The target is a bacterial TfoX N-terminal domain-containing protein, whose residues are written without a prefix: MAYSEDIATHIRQALAHLPDVEEKKMFGGLAFMVNNKMCMTANANRMMCRIDPALHEEALQREGCTTVVMKGREYRGYVYIHADSLKTPADFDYWVSLAVDFNEKIKDA

The starting antibody Fv, numbered sequentially along its heavy (H:) and light (L:) chains, is: VH: QVKLVQSGAEVKKPGASVKVSCKASGYTSGDYIIAWVRQAPGQGLEWIGEINLNSLKTNYAQKFQGRATMTADTSTSTVYMELSSLRSEDTAVYYCARSQIMMDYFPVWGQGTTVTVSS VL: DIQMTQSPSSLSASVGDRVTITCQASQDIDNELNWYQQKPGKAPKLLIYYADNLKSGVPSRFSGSGSGTDYTFTISSLQPEDIATYYCQQAYSLPFTFGGGTKVEIK

Modelled complex:
Amino acid sequence: MAYSEDIATHIRQALAHLPDVEEKKMFGGLAFMVNNKMCMTANANRMMCRIDPALHEEALQREGCTTVVMKGREYRGYVYIHADSLKTPADFDYWVSLAVDFNEKIKDA
Amino acid sequence: QVKLVQSGAEVKKPGASVKVSCKASGYTSGDYIIAWVRQAPGQGLEWIGEINLNSLKTNYAQKFQGRATMTADTSTSTVYMELSSLRSEDTAVYYCARSQIMMDYFPVWGQGTTVTVSS
Amino acid sequence: DIQMTQSPSSLSASVGDRVTITCQASQDIDNELNWYQQKPGKAPKLLIYYADNLKSGVPSRFSGSGSGTDYTFTISSLQPEDIATYYCQQAYSLPFTFGGGTKVEIK
């Protein structure tokens, strides 16, 4: 498997209260689809989060946060957080809250 | 829900240029990639290029590099595709389509714009 | 550029038949393969994305499978309204490319 079991387990636990979560192997890891939209993905040594694009530049100020780049494109509102920057539950919970909040904001879009 | 409405049919002579518009109506937020795909009569589909409506960054297939130009007017949610130095083999239906971000499938297509290049 | 070889180029089948269409990519595309239906005079319509995910609202008789370079699209029981041309599309790298299409007709 090309993803961290620890990251996947934490995401799964954090999203357990939500009614419409599917896990799919996408984006090089295990993607957690909420309301049929990508919310978070567990990768081998990092986590992908979909956050409000308006917060993108602010998010990049945090250690270990980088813009998702795929196919030569940058994806505003999509960030990778390196596993080394997810040392405490609080580190994890910060990103989970941003991802869940944005997913709720766009669920009907 | 997003709907894409394209400009009307065009008839051009070889060597001319054509500019096709594609207006997105309905909801649009965040990054929004519009691709252009053409289909010659009786032929398959050919991806020309794309533009990101937020960053205005473009990507073109090598075959069209230097001939295709994609621009956008973000205030009207309209993208344009201009193809220069037209040849008869550029005769096709030109579609704009919204790319589903990250997975790069096309769930929403414009109605198509027929461009005919004839002497 | 990634070449997509789609076969057959056309087929005829009876209502109720199982129809199978294949696409082969010139390199591994990691399941980033989509399937479209196009009826005459209309824009293409997405049926299946990421190899095997059925788009919401698409009838369950349509399915996709495959991995690596080899992908298959199946109509389990052909219906009259399925007369169309079908295209695969790789989404692995720019420029995105389509298969040559498969025209499906009823006998």
């Amino acid at each position: 498997m090309a993803y961290s079991e620890d990251i996947a387990t934490h995401i799964r636990q954090a999203l357990a209260h939500l009614p419409d979560v599917e896990e799919k192997k996408m984006f090089g890891g295990l993607a957690f689809m909420v309301n049929n939209k990508m919310c978070m993905t567990a990768n081998a040594n990092r986590m992908m989060c979909r956050i409000d694009p308006a917060l993108h530049e602010e998010a990049l100020q945090r250690e270990g946060c980088t813009t998702v780049v795929m196919k030569g494109r940058e994806y505003r509102g999509y960030v990778y957080i390196h596993a080394d920057s997810l040392k405490t539950p609080a580190d994890f919970d910060y990103w989970v809250s941003l991802a869940v909040d944005f997913n709720e904001k766009i669920k009907d879009a | 829900q997003v709907k894409l409405v394209q400009s009307g049919a065009e008839v051009k002579k070889p060597g001319a240029s054509v500019k096709v518009s594609c207006k997105a109506s309905g909801y649009t937020s965040g990054d929004y990639i519009i691709a252009w795909v053409r289909q010659a009569p009786g032929q398959g589909l050919e991806w020309i290029g794309e533009i990101n409506l937020n960053s205005l960054k473009t990507n073109y297939a090598q075959k069209f590099q230097g001939r295709a130009t994609m621009t956008a007017d973000t205030s009207t949610s309209t993208v344009y595709m201009e193809l220069s130095s037209l040849r008869s083999e550029d005769t096709a239906v030109y579609y704009c389509a919204r790319s589903q971000i990250m997975m790069d499938y096309f769930p929403v297509w414009g109605q198509g714009t027929t461009v005919t290049v004839s002497s | 550029d990634i070449q997509m070889t789609q076969s057959p180029s056309s087929l005829s089948a009876s209502v109720g038949d199982r129809v199978t269409i294949t696409c082969q990519a010139s390199q591994d595309i990691d399941n980033e393969l989509n399937w479209y239906q196009q009826k005459p005079g209309k824009a293409p319509k997405l049926l299946i994305y990421y190899a095997d995910n059925l788009k919401s609202g698409v009838p369950s008789r349509f399915s996709g499978s495959g991995s690596g370079t080899d992908y298959t699209f199946t109509i389990s029981s052909l219906q009259p309204e399925d007369i169309a041309t079908y295209y695969c599309q790789q989404a692995y790298s720019l420029p995105f490319t389509f298969g040559g299409g498969t025209k499906v007709e009823i006998k």

All structures here are computer models, and every effect on binding is predicted from them rather than measured.

The first mutant is L:Y49E+L:Y50F, made on the starting design as the template. Framework residue L:Y49 grazes K24, and L:Y50 in CDR-L2 rests against M26. The mutant is a poorer predicted binder. L:F50 touches K25 and M26, but L:E49 forms no salt bridge with K24, so it may bring a cost in desolvation without a return.

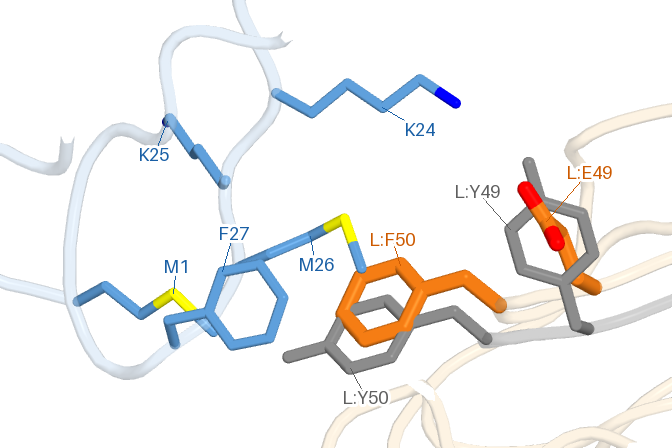
L:Y49E+L:Y50F near K24, K25 and M26, with old side chains gray, new ones orange and target residues blue. These views use one predicted model apiece and draw its polar contacts as dashes; the text follows the consensus of the predictions, so the two can differ.

In H:S55D+H:S99E+H:I101G, neither serine has a steady target contact, while H:I101 in CDR-H3 lies against Y75 and Y78. Predicted binding is about unchanged, and the template stays. H:E99 forms a salt bridge with R73, H:G101 only skims the tyrosines, and H:D55 finds no partner. The new charge pair may offset the lost packing.

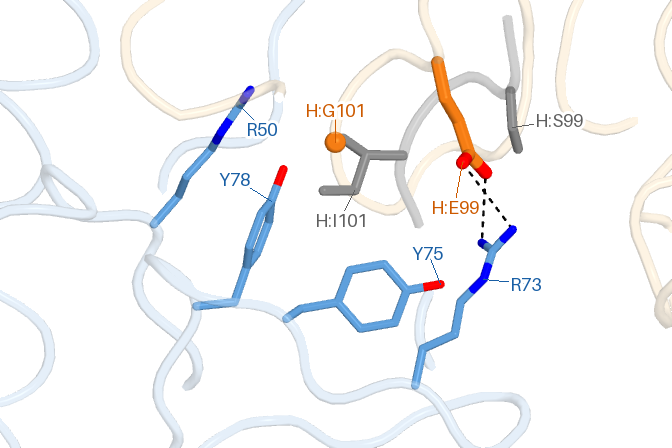
H:S99E and H:I101G with R50, R73, Y75 and Y78.

H:G30F+H:I101W+L:Y50L replaces a CDR-H1 glycine that brushes P53, the isoleucine on Y75 and Y78, and the tyrosine on M26. The result is a poorer predicted binder. H:F30 reaches I106, H:W101 keeps both tyrosines and hydrogen-bonds to Y78, and L:L50 still meets M26. L:N53 loses its hydrogen bond to K24, but the contacts otherwise offer little explanation.

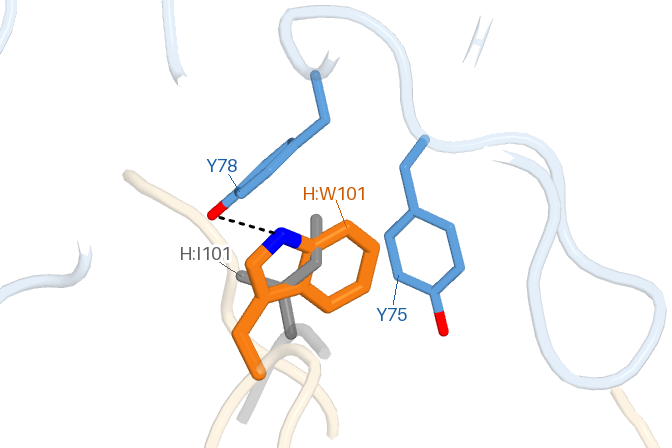
H:I101W beside Y75 and Y78.

Next comes H:D31Q+H:M102E+H:M103H. H:D31 hydrogen-bonds to the R76 backbone. In CDR-H3, H:M102 nestles among F27, M48, M70, Y75 and Y78, and H:M103 covers M26 and F27. This is a poorer predicted binder. H:Q31 keeps the backbone bond, and H:E102 pairs with R50 and bonds to Y78, but it leaves M48, M70 and Y75, while H:H103 leaves M26 and F27. Polar side chains probably serve this greasy pocket badly.

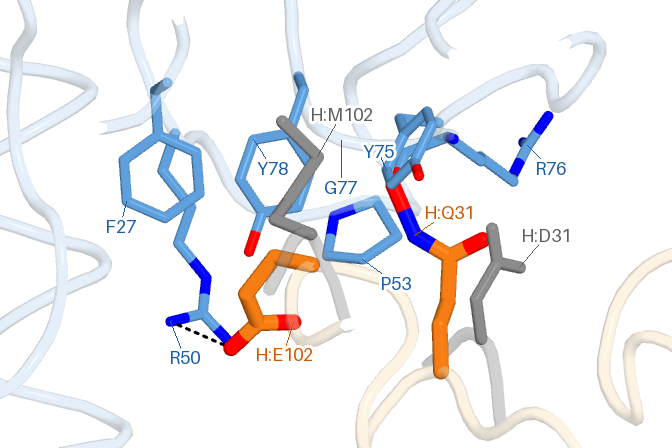
H:M102E and H:D31Q with F27, R50, Y75, R76 and Y78.

H:N54S+H:M102V+H:D104S alters a CDR-H2 asparagine just touching R76, the pocket methionine, and a CDR-H3 aspartate salt-bridged to K71 and R73. It makes a poorer predicted binder. H:S54 has no lasting contact, the shorter H:V102 misses M48, and H:S104 merely grazes the two basic residues. Losing those charge pairs is a likely cost, though it is not isolated.

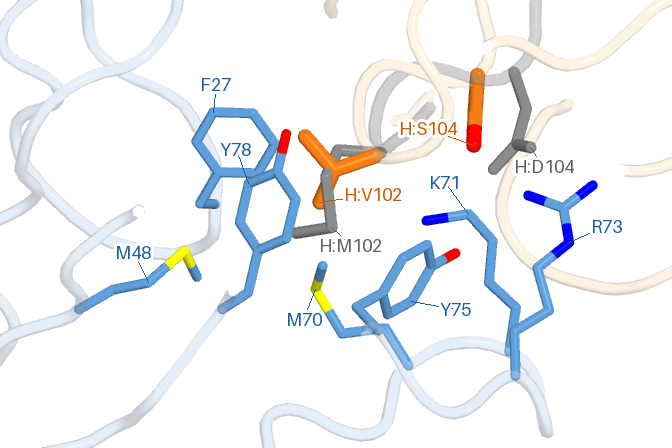
H:M102V and H:D104S with F27, M48, K71, R73 and Y78.

L:Y50F+L:L94N+L:F96L combines the tyrosine on M26 with two CDR-L3 positions: L:L94 lightly touches K71 and R73, and L:F96 leans on K71. The mutant is a far poorer predicted binder. No reliable bound arrangement emerges, so its contacts cannot be read. One possibility is that the leucine and phenylalanine support the site that receives K71 and R73.

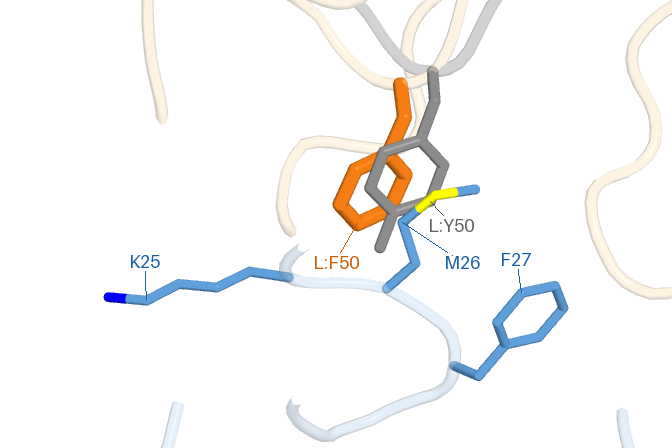
L:Y50F with K25, M26 and F27.

With H:Y27A+H:M102S, the swaps fall on a CDR-H1 tyrosine touching A109 and on the pocket methionine. A poorer predicted binder results. H:A27 loses hold of the target, and H:S102 keeps F27 and bonds to Y78 but gives up M48, M70 and Y75. Serine is probably too small and polar to fill the pocket.

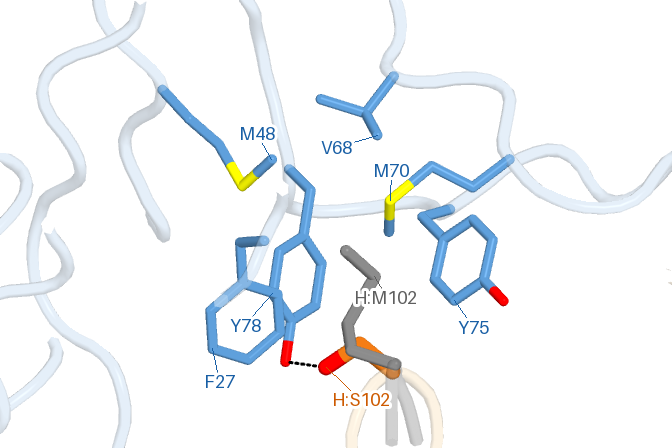
H:M102S among F27, M48, M70, Y75 and Y78.

H:D104L+L:Y92F+L:L94A changes the aspartate paired with K71 and R73, a CDR-L3 tyrosine at the edge of K71, and the leucine near both. This mutant is a far poorer predicted binder, and the modelling settles on no trustworthy complex. Leucine cannot balance the positive charges as aspartate does, although shortening L:L94 could also contribute.

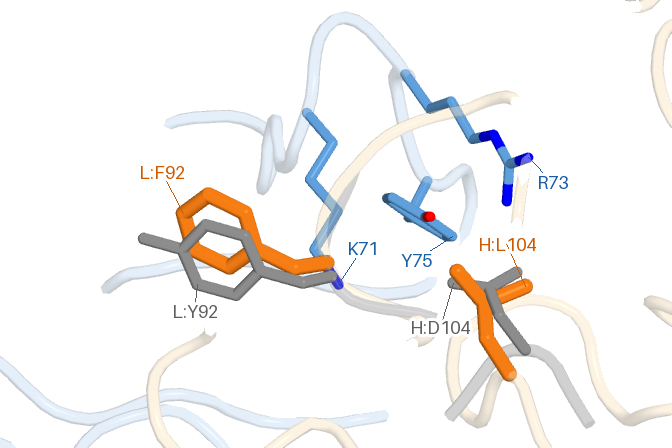
H:D104L and L:Y92F with K71, R73 and Y75.

In H:D31A+L:A91E+L:Y92E, H:D31 starts out bonded to the R76 backbone, L:A91 in CDR-L3 bonds to K71 through its own backbone, and L:Y92 grazes K71. As a predicted binder it matches the template, which is retained. L:E91 keeps the backbone bond and adds a salt bridge to K71, while L:E92 stays peripheral. That gain may be cancelled by the lost bonds from H:D31 to R76 and L:N53 to K24.

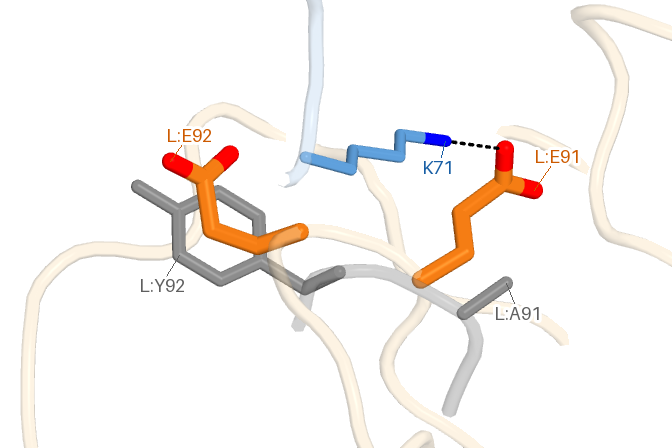
L:A91E and L:Y92E around K71.

H:N59D+H:M103F+L:Y50A involves a CDR-H2 asparagine at the fringe of R73, the methionine over M26 and F27, and the tyrosine on M26. The combination is a poorer predicted binder. H:F103 extends to M33 and M38, H:D59 makes no steady contact, and L:A50 still touches M26. Alanine covers much less surface than tyrosine, which may outweigh the wider reach of H:F103.

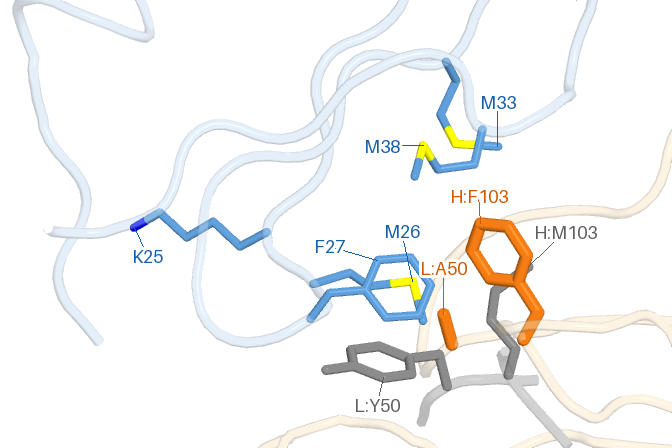
H:M103F and L:Y50A with M26, F27, M33 and M38.

H:Y27I+H:D104Y+L:N53Y replaces the residues that touch A109, pair with K71 and R73, and hydrogen-bond to K24, respectively. It is a poorer predicted binder. H:Y104 bonds to and lies against R73 and Y75, and L:Y53 contacts K24, M26 and the K25 backbone. However, H:I27 leaves A109, the salt bridges from H:104 disappear, and L:A91 releases K71. Aromatic contacts seem an inadequate substitute for the acid.

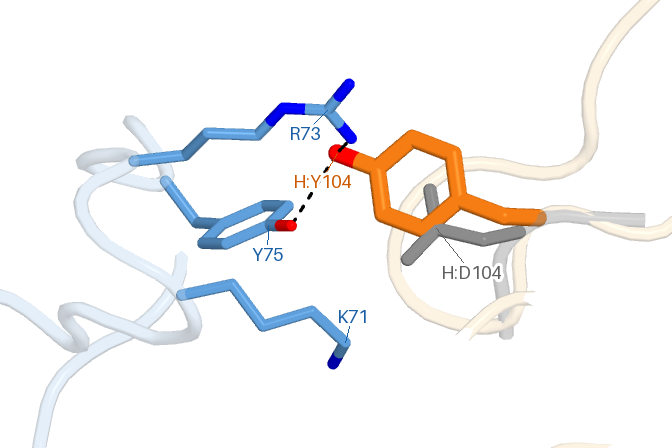
H:D104Y with K71, R73 and Y75.

In H:I33F+H:N54Q+H:M102L, the CDR-H1 isoleucine rests on R73, the asparagine barely reaches R76, and the methionine fills the pocket. The mutant is a better predicted binder and becomes the template. H:F33 spans R73 and Y75, and H:Q54 settles against R76. H:L102 holds F27, Y75 and Y78 and adds a backbone bond to K71, though it lacks M48 and M70. H:G30 and H:Y32 also gain bonds to R50 and R76. Fuller coverage of the R73–R76 loop may explain the gain, but no single swap can be credited.

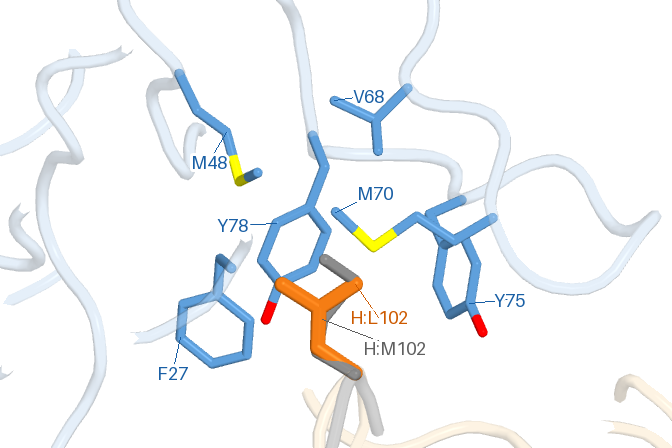
H:M102L among F27, M48, M70, Y75 and Y78.

H:Q100E+H:I101F changes a CDR-H3 glutamine with no steady contact and the isoleucine on Y75 and Y78. This gives a better predicted binder, and both swaps are carried forward. H:F101 meets the same tyrosines, and H:E100 has no steady partner in this model. H:Q54 gains a bond to the R76 backbone, H:L102 reaches M48 and H:M103 reaches M33, while the recent H:G30 and H:Y32 bonds lapse. Phenylalanine may seat the loop better than isoleucine or the bulkier tryptophan, although the added charge could matter too.

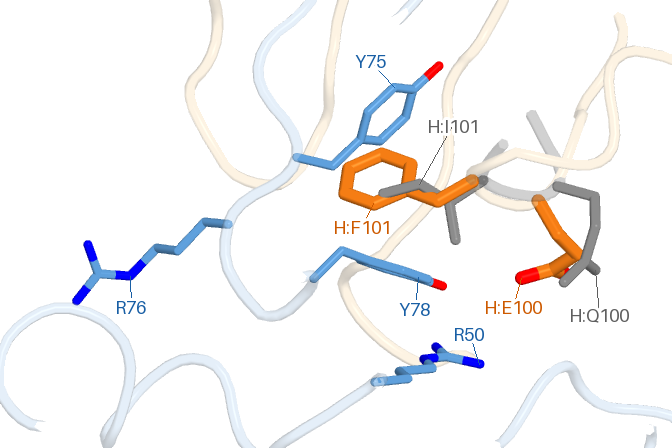
H:I101F and H:Q100E with R50, Y75, R76 and Y78.

H:F101T+H:L102V+L:A91V acts on the ring against Y75 and Y78, the leucine among F27, M48 and those tyrosines, and the alanine bonded to K71. It yields a poorer predicted binder. H:T101 hardly meets the tyrosines, H:V102 trades M48 for M70, and L:V91 keeps the backbone bond. The template's salt bridge from H:D31 to R50 and bond from H:Q54 to R76 also go. The smaller CDR-H3 side chains probably loosen the fit.

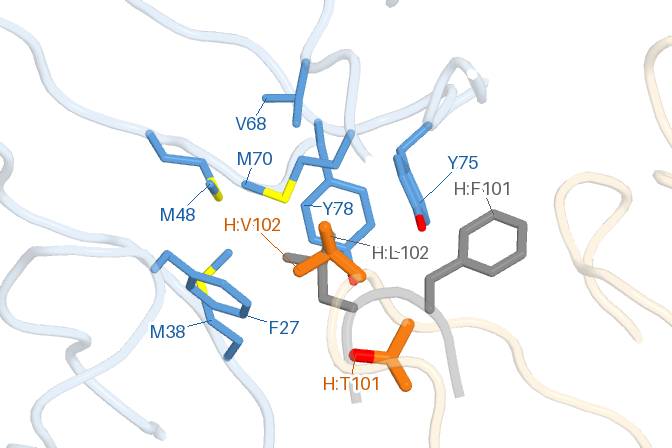
H:L102V and H:F101T with F27, M48, M70, Y75 and Y78.

H:L102Y+L:L94I swaps the pocket leucine and the light-chain leucine, which in this template lies against R73. The mutant is a far poorer predicted binder. H:Y102 touches M38 in place of M48, L:I94 slips to the margin of R73, and H:F33 loses Y75. Tyrosine may be too large for the pocket, but the other mutants that replace L:L94 also fall sharply, so either swap could be responsible.

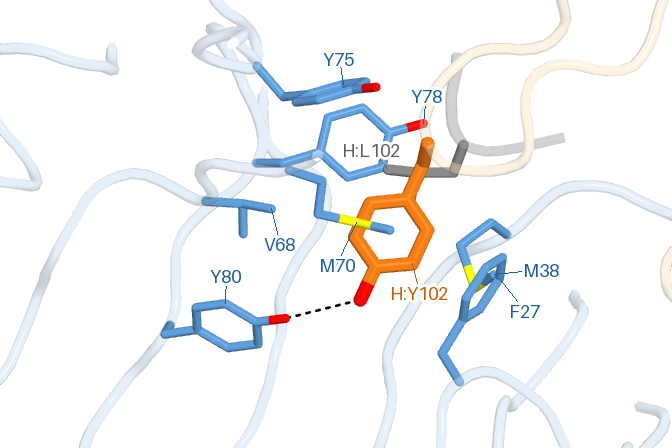
H:L102Y among F27, M38, M70, Y75 and Y78.

In H:D31Q+H:N59I+H:M103L, the aspartate pairs with R50, the asparagine skims R73, and the methionine covers M26, F27 and M33. It is neither a better nor a poorer predicted binder, so the template stands. H:Q31 hydrogen-bonds to R50 and the R76 backbone, H:I59 remains marginal, and H:L103 keeps only F27. The glutamine's bonds may make up for the lost salt bridge and packing.

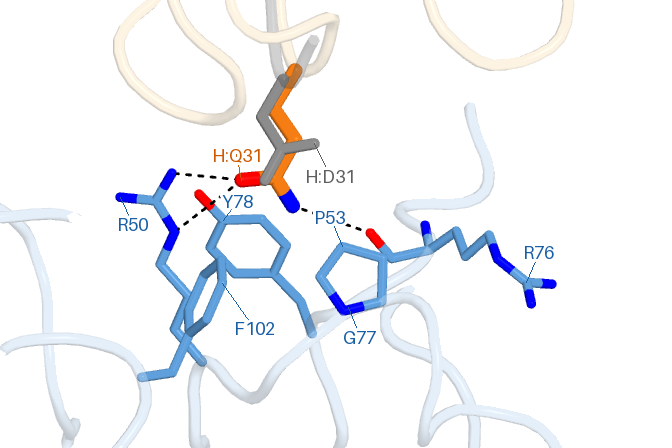
H:D31Q with R50, P53, R76 and Y78.

H:N52S+H:S55N+L:A91I changes a CDR-H2 asparagine grazing E74, a serine with no steady contact, and the alanine whose backbone bonds to K71. This is a better predicted binder and takes over as the template. The faint E74 contact passes from H:52 to H:N55, L:I91 keeps the backbone bond, and L:F96 now presses on K71. Isoleucine may tighten the enclosure around that lysine, but these small shifts explain the gain only partly.

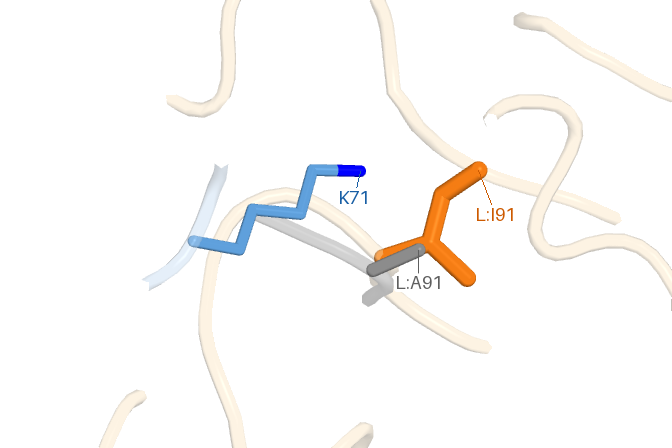
L:A91I next to K71.

That mutant is the best design overall and a far better predicted binder than the start. It carries H:I33F+H:N52S+H:N54Q+H:S55N+H:Q100E+H:I101F+H:M102L+L:A91I, and its sequence is: VH: QVKLVQSGAEVKKPGASVKVSCKASGYTSGDYFIAWVRQAPGQGLEWIGEISLQNLKTNYAQKFQGRATMTADTSTSTVYMELSSLRSEDTAVYYCARSEFLMDYFPVWGQGTTVTVSS VL: DIQMTQSPSSLSASVGDRVTITCQASQDIDNELNWYQQKPGKAPKLLIYYADNLKSGVPSRFSGSGSGTDYTFTISSLQPEDIATYYCQQIYSLPFTFGGGTKVEIK

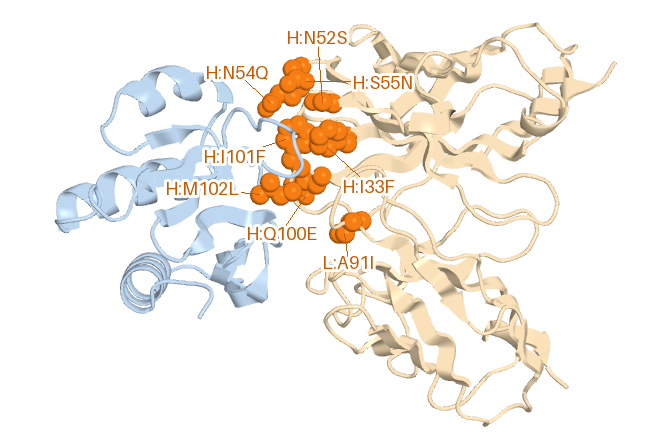
The whole final complex, with the target pale blue, the binder pale orange and the side chains that differ from the start as orange spheres.

The predictions favor a hydrophobic CDR-H3 tip surrounded by acids, as in the confidently modelled final interface. H:F101 lies on Y75 and Y78, H:102 suits a medium nonpolar side chain such as leucine among F27, M48 and those tyrosines, and H:103 suits methionine over M26, F27 and M33, with leucine tolerated. H:D104 pairs with K71 and R73, backed by L:E32 on K71 and H:E50 on R73. In the final model H:E100 pairs with K37 and R50, and H:D31 with R50, though H:31 accepts neutral residues.

Around this core, the models favor H:F33 on R73 and Y75, H:Q54 on R76, L:Y50 on M26, and L:I91, L:L94 and L:F96 beside K71 and R73. They argue against polar, short or bulky residues at H:102, removing the acid at H:104, and replacing L:Y50 or especially L:L94. Because every mutant combines swaps, these preferences are inferences, and extra contacts alone do not ensure a better predicted binder.